Target, a phage tail assembly protein from Megamonas: MKVILNKGINVNDNIVTEIDLDFDKLTGKDLIAAEKETRHLGDQTPSVLLSMTYQASIVAKIVGVPVDDILALSATDFKKLIAPTASFLLG

Starting binder, a nanobody: QVQLVESGGGLVQAGGSLRLSCAASGFTSGLYVFHWYRQAPGKEREWVAAIVWRNGRTHYADSVKGRFTISRDNAKNTVYLQMNSLKPEDTAVYYCNVIIYDDSGDIDDYWGQGTQVTVSS

Computed backbone of the complex, before any changes:
């Protein structure tokens, strides 16, 4: 799934505005790692699938950036990445 | 725009049951996740339960698991919270909330006004 960002995100010193959210790349290991990262960031949501921190951690793994880079996006760009990710995880 | 109206709160003795309702209107497209939150006086708002509207999948806080059941009625556009084995610590204003993840990449959320639940010893 392609997502077009307004301001974009820095990936390897390039500002990228077109993000391919390829959920088929994800493994069970990635999901478990995202949960551990979410807890490390202090998010204690009992069902992690409902946590935007977890959803951001998943996006970070697909894009190949630290989760802090996803959390630092503009609200508009953050929502553009989070909404389809939530739909994948919860749907 | 989505509107949420809670009902079903009241006074009940410990060990009793109540069923809360959250009637929703103004549905659009997207993934809808309904939540119940509660807030006791002087405490932070606490997440209680969630249901994914499309598939009925449910999630619960540990403090209510096994005692509370969240459910939906598609025909009435209503989400319920069945609260059994109520304890005085369940006393709070209960809020219905919906988060909408639409296909265009927007996230919206809406809140009801709340309904008071009081559990006496």

The site is largely helical. Target P46, S47 and L50 meet the nanobody's CDR2 and nearby residues, target L90 lies against CDR1 and CDR2, and CDR3 covers target M52 and the stretch from K79 to A86. Numbering is sequential along each chain, not by an antibody scheme.

All structures here are computed, so every effect on binding is a prediction rather than a measurement. Substitutions are always in the binder, and each mutant is compared with the parent sequence, the best design up to that point.

N55 hydrogen-bonds to the backbone of target L90 and G91, while I107 rests on target M52, K79 and I82. Can the N55S/I107M mutant out-bind the parent sequence?

Prediction: No, it falls far short, with no reliable placement on the target. Serine may be too short to reach the backbone, but either substitution could be responsible.

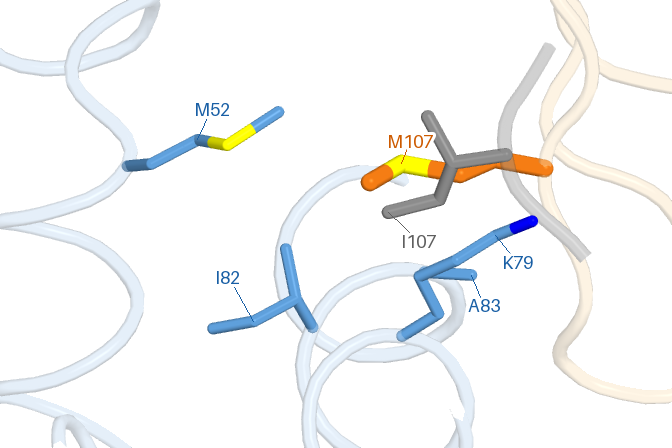
I107M beside target M52, K79, I82 and A83, with the old side chain gray, the new one orange and the target blue. Only one of the repeated predictions is pictured each time, with dashes for its possible hydrogen bonds; the discussion ignores those that don't recur across predictions.

V33 only grazes target L50 and L90. Is binding enhanced by V33N?

Prediction: No, it is greatly diminished, and the bound arrangement becomes uncertain. A polar amide probably suits these two leucines poorly.

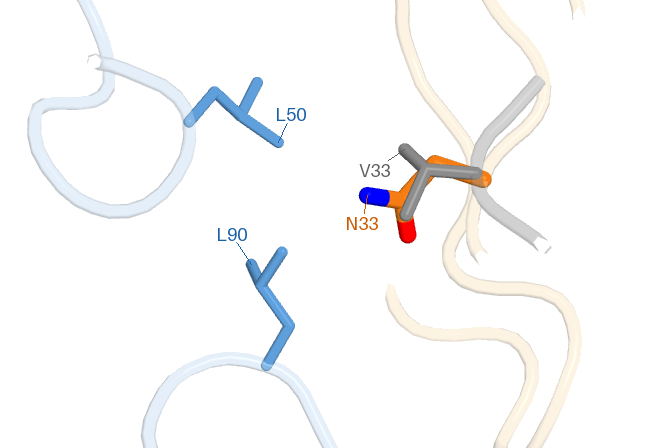
V33N laid onto the parent's pose, near target L50 and L90.

Y101 lies against target A83 and A86, and N55 bonds to the target's terminal backbone. Does N55A/Y101F weaken or strengthen the binder's grip?

Prediction: It weakens it severely, leaving no dependable complex. Alanine cannot make the side-chain hydrogen bonds of N55, though losing the tyrosine hydroxyl may also matter.

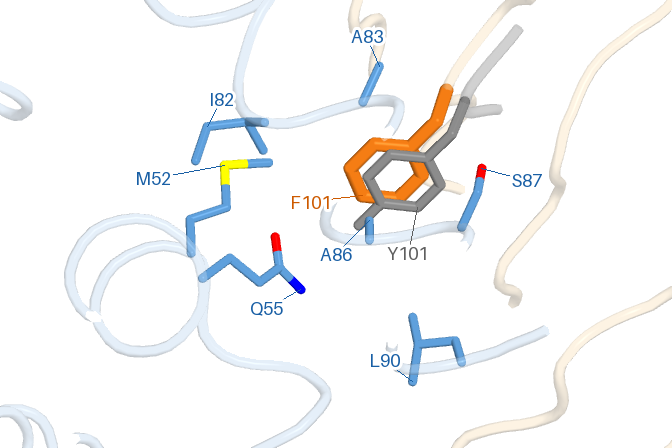
Y101F among target M52, Q55, I82, A83, A86, S87 and L90.

L31 leans on target S87 and L90, while D102 just brushes target A83. Is L31I/D102S expected to improve on the parent sequence?

Prediction: No, it is a long step backward, without a clear binding mode. Isoleucine branches closer to the backbone and may fit less well, but its effect cannot be separated from the serine's.

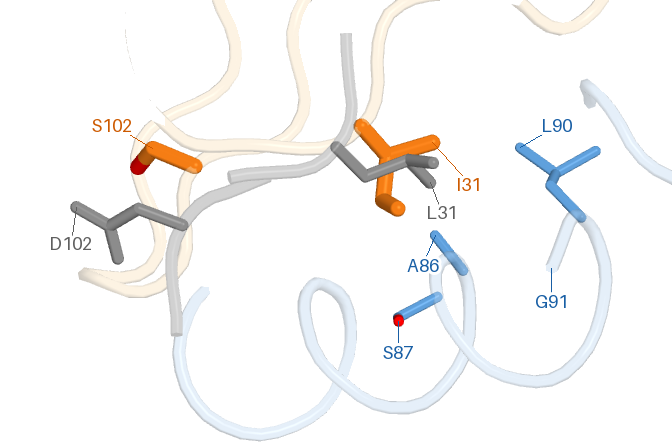
L31I/D102S with target A86, S87, L90 and G91.

R57 has no consistent contact with the target. Does R57L tend to improve or spoil binding?

Prediction: It tends to spoil it, and the binder's position becomes doubtful. The contacts do not explain the loss.

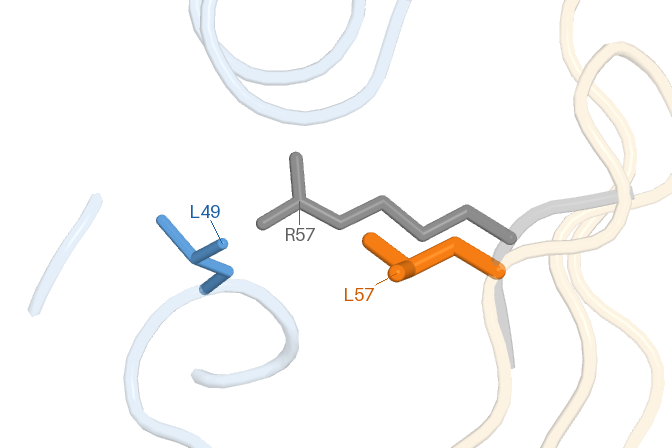
R57L near target L49.

V33 sits at the edge of target L50 and L90, and I107 nestles against target M52, K79 and I82. With V33I/I107K, does the binder become less sticky?

Prediction: Yes, far less sticky, with no settled fit. Lysine would bring a positive charge into a greasy patch beside target K79, although extra bulk at binder position 33 could also hurt.

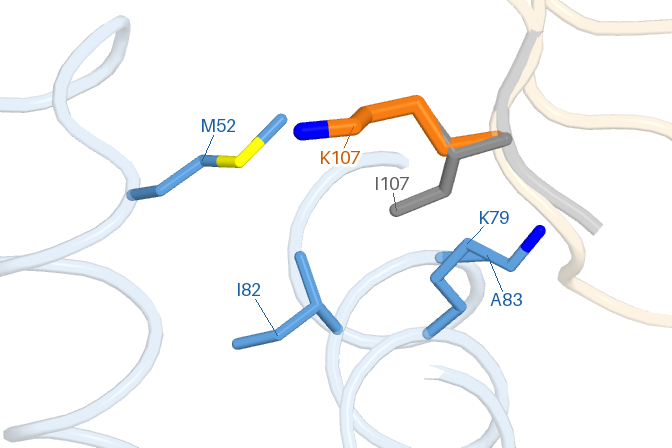
I107K laid onto the parent's pose, with target M52, K79, I82 and A83.

Binder V52 presses on target L90, and I107 on the patch around target I82. Can V52N/I107L out-bind the parent sequence?

Prediction: No, it falls far short, and no trustworthy complex emerges. Added polarity beside target L90, a changed shape at binder position 107, or both may disturb the packing.

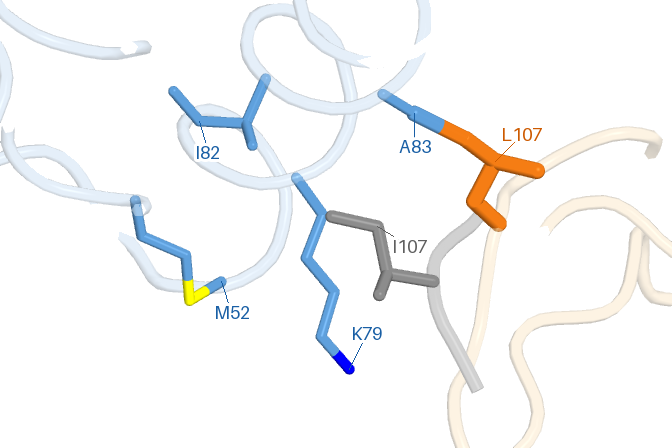
I107L beside target M52, K79, I82 and A83.

Binder A50 touches target L50, and L31 meets target S87 and L90. Is binding enhanced by L31I/A50I?

Prediction: No, it is sharply diminished, and the docking is unclear. Isoleucine may crowd the space alanine occupies. L31I also appears in an earlier losing pair, but neither pair isolates it.

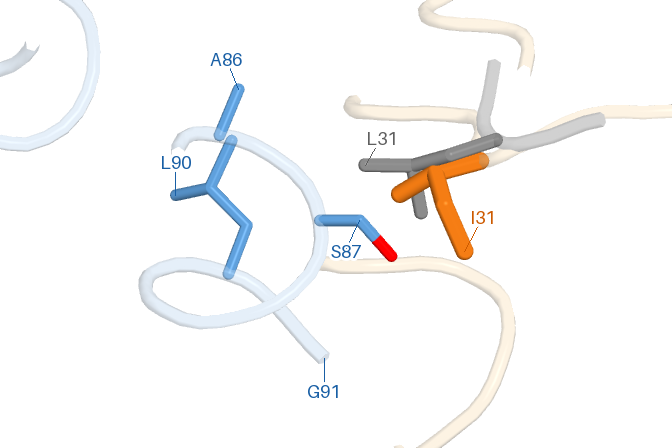
L31I beside target A86, S87, L90 and G91.

V33 offers its methyl groups to target L50 and L90, making only light contact. Does V33T weaken or strengthen the grip?

Prediction: It weakens it greatly, with no convincing bound structure. Threonine is nearly the shape of valine, which suggests that nonpolar character matters here.

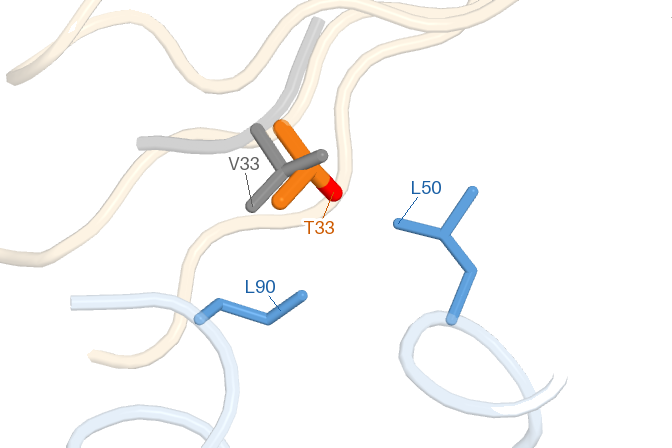
V33T near target L50 and L90.

D102 makes only glancing contact with target A83. Is the charge reversal D102K predicted to improve on the parent sequence?

Prediction: Yes, it is an improvement, and D102K is carried forward. Lysine skims target A83 just as lightly, so direct contacts do not account for the gain. An effect on overall charge or CDR3 shape is possible.

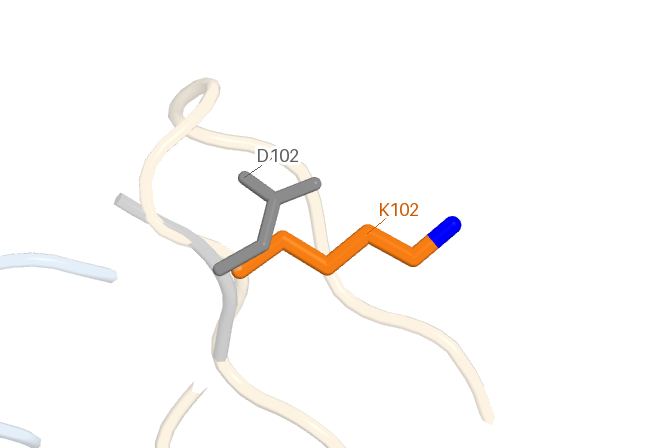
D102K, with no target residue close enough to be drawn.

In the new parent sequence, H59 lies on target S47 and L50 and hydrogen-bonds to that serine, while G105 shares a backbone hydrogen bond with target K80. Does H59Y/G105L tend to improve or spoil binding?

Prediction: It tends to improve it greatly, and both substitutions are kept. Neither hydrogen bond remains, but Y59 retains the packing and L105 reaches target M1, K80 and P84. That added nonpolar contact plausibly helps, though the tyrosine may contribute too.

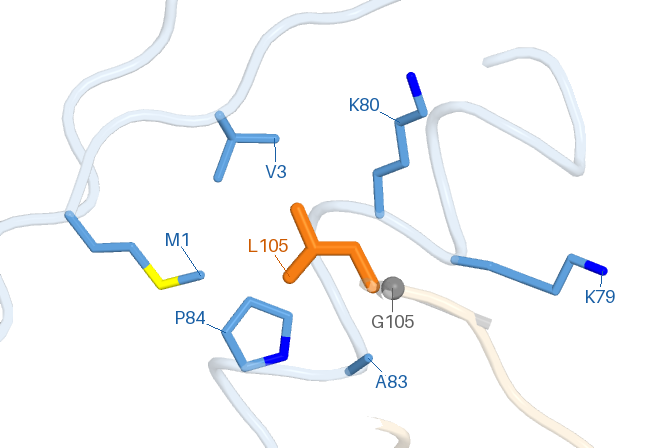
G105L among target M1, V3, K79, K80, A83 and P84.

L105 now sits against target M1, K80 and P84. With L105M, does the binder become less sticky?

Prediction: No, it is about equally sticky, so leucine stays. Methionine keeps target M1 and K80 and trades P84 for V3, apparently exchanging one hydrophobic contact for a comparable one.

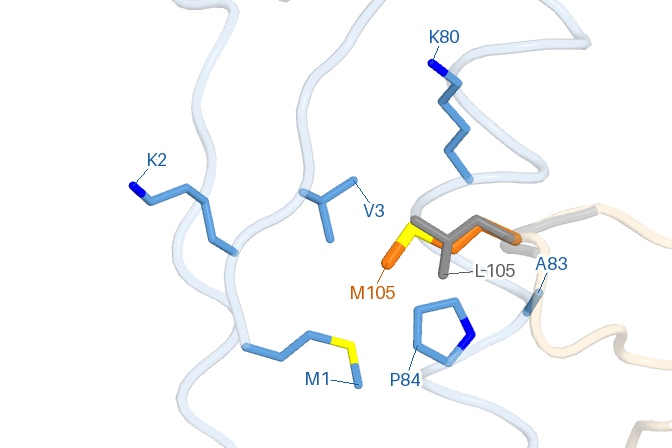
L105M among target M1, K2, V3, K80, A83 and P84.

Y59 covers target S47 and L50, whereas D109 has no lasting target contact. Can Y59F/D109N out-bind the parent sequence?

Prediction: Yes, it can, and both substitutions are carried forward. F59 adds target L90 to its contacts, and binder R57 gains a hydrogen bond to the backbone of target L89. A ring without the hydroxyl may settle better among the leucines, but removing the charge of D109 could also help.

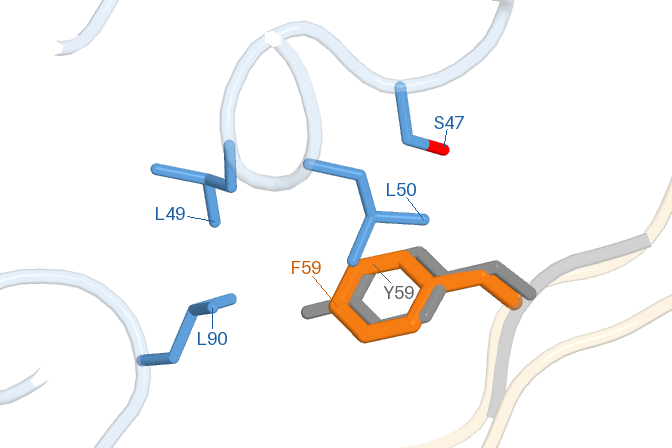
Y59F beside target S47, L49, L50 and L90.

N55 now bonds to the backbone of target L90, and I107 contacts target M52, K79, I82 and A83. Is binding enhanced by N55R/I107K?

Prediction: No, it is heavily diminished, and the binder cannot be placed with confidence. Arginine may be too long to preserve the hydrogen bond, and lysine again puts charge into a mostly nonpolar patch. Either could suffice.

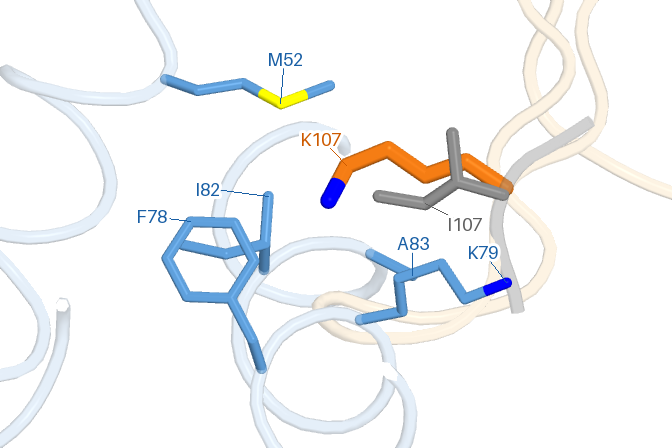
I107K laid onto the parent's pose, with target M52, F78, K79, I82 and A83.

Binder V52 still rests on target L90. Does V52T weaken or strengthen the grip?

Prediction: It weakens it. Threonine makes only faint contact with target L90, although binder N55 regains a hydrogen bond to the backbone of target G91. The lost hydrophobic packing seems to outweigh that bond.

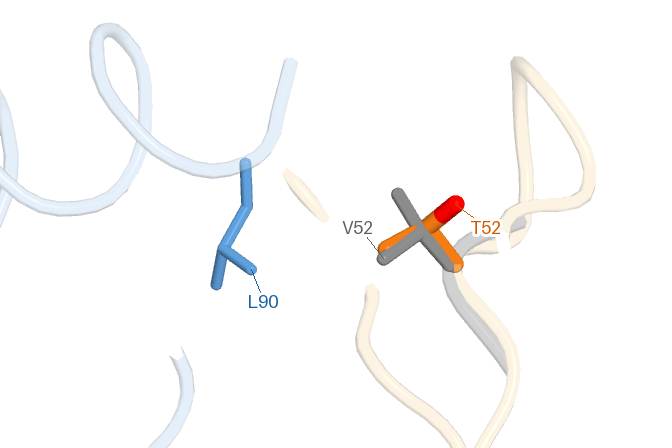
V52T beside target L90.

D106 forms a salt bridge with target K79, and N55 holds the backbone of target L90. Is N55T/D106Y expected to improve on the parent sequence?

Prediction: No, it is a large step backward, with no well-defined complex. Tyrosine cannot form the salt bridge and threonine may miss the backbone, so polar anchors could be lost at both ends of the site.

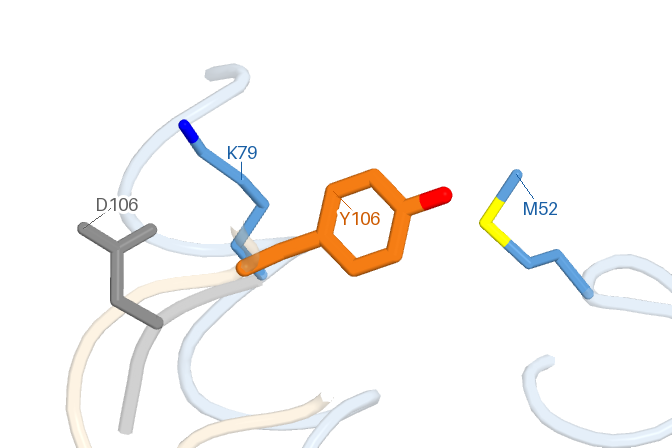
D106Y near target M52 and K79.

V33 remains in slight contact with target L50 and L90. Does V33G tend to improve or spoil binding?

Prediction: It tends to spoil it badly, leaving the binding mode unresolved. Glycine may open a cavity or loosen CDR1. Together with the asparagine and threonine mutants, this suggests a need for nonpolar bulk that the light contacts understate.

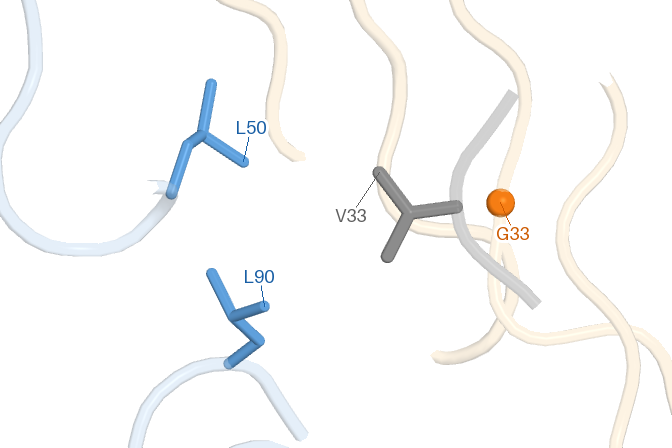
V33G laid onto the parent's pose, near target L50 and L90.

L31 lies on target S87 and L90, and L105 on target M1, V3, K80 and P84. With L31R/L105I, does the binder become less sticky?

Prediction: Yes, much less sticky, and its placement is unreliable. A charge beside target L90 may be costly, or isoleucine may lack the reach that leucine and methionine have at binder position 105.

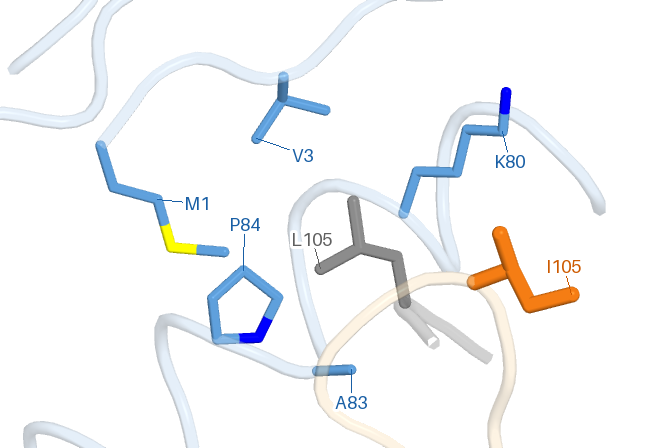
L105I among target M1, V3, K80, A83 and P84.

The best design carries H59F/D102K/G105L/D109N and is predicted to bind far better than the starting nanobody, with a confidently modeled interface.

Final sequence: QVQLVESGGGLVQAGGSLRLSCAASGFTSGLYVFHWYRQAPGKEREWVAAIVWRNGRTFYADSVKGRFTISRDNAKNTVYLQMNSLKPEDTAVYYCNVIIYKDSLDIDNYWGQGTQVTVSS

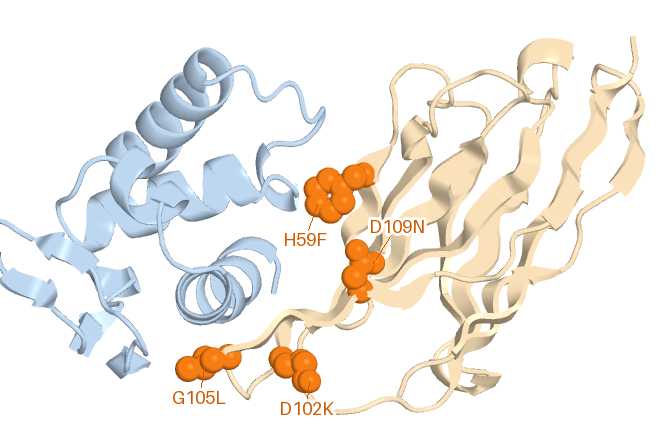
The whole final complex, with the target pale blue, the binder pale orange and the side chains that differ from the start as orange spheres.

What does this target want from a binder? The predictions favor nonpolar cover for target L50 and L90, supplied by binder L31, W47, V52 and F59, with V33 alongside. In CDR3 they favor leucine or methionine at 105, reaching toward target M1 and K80. The best design also retains Y101 on target A83 and A86, and I107 against target M52 and I82.

Polar anchors surround that packing: binder N55 and R57 bond to the backbone of target L90 and L89, and binder D106 pairs with target K79. Lysine is favored over aspartate at binder position 102, for reasons the contacts do not show, while the separate value of N109 is unknown.

The predictions argue most directly against making binder V33 or V52 polar, removing the side chain of V33, or replacing R57 with leucine. They also suggest leaving binder L31, A50, N55, Y101, D106 and I107 alone, though that evidence comes only from paired substitutions.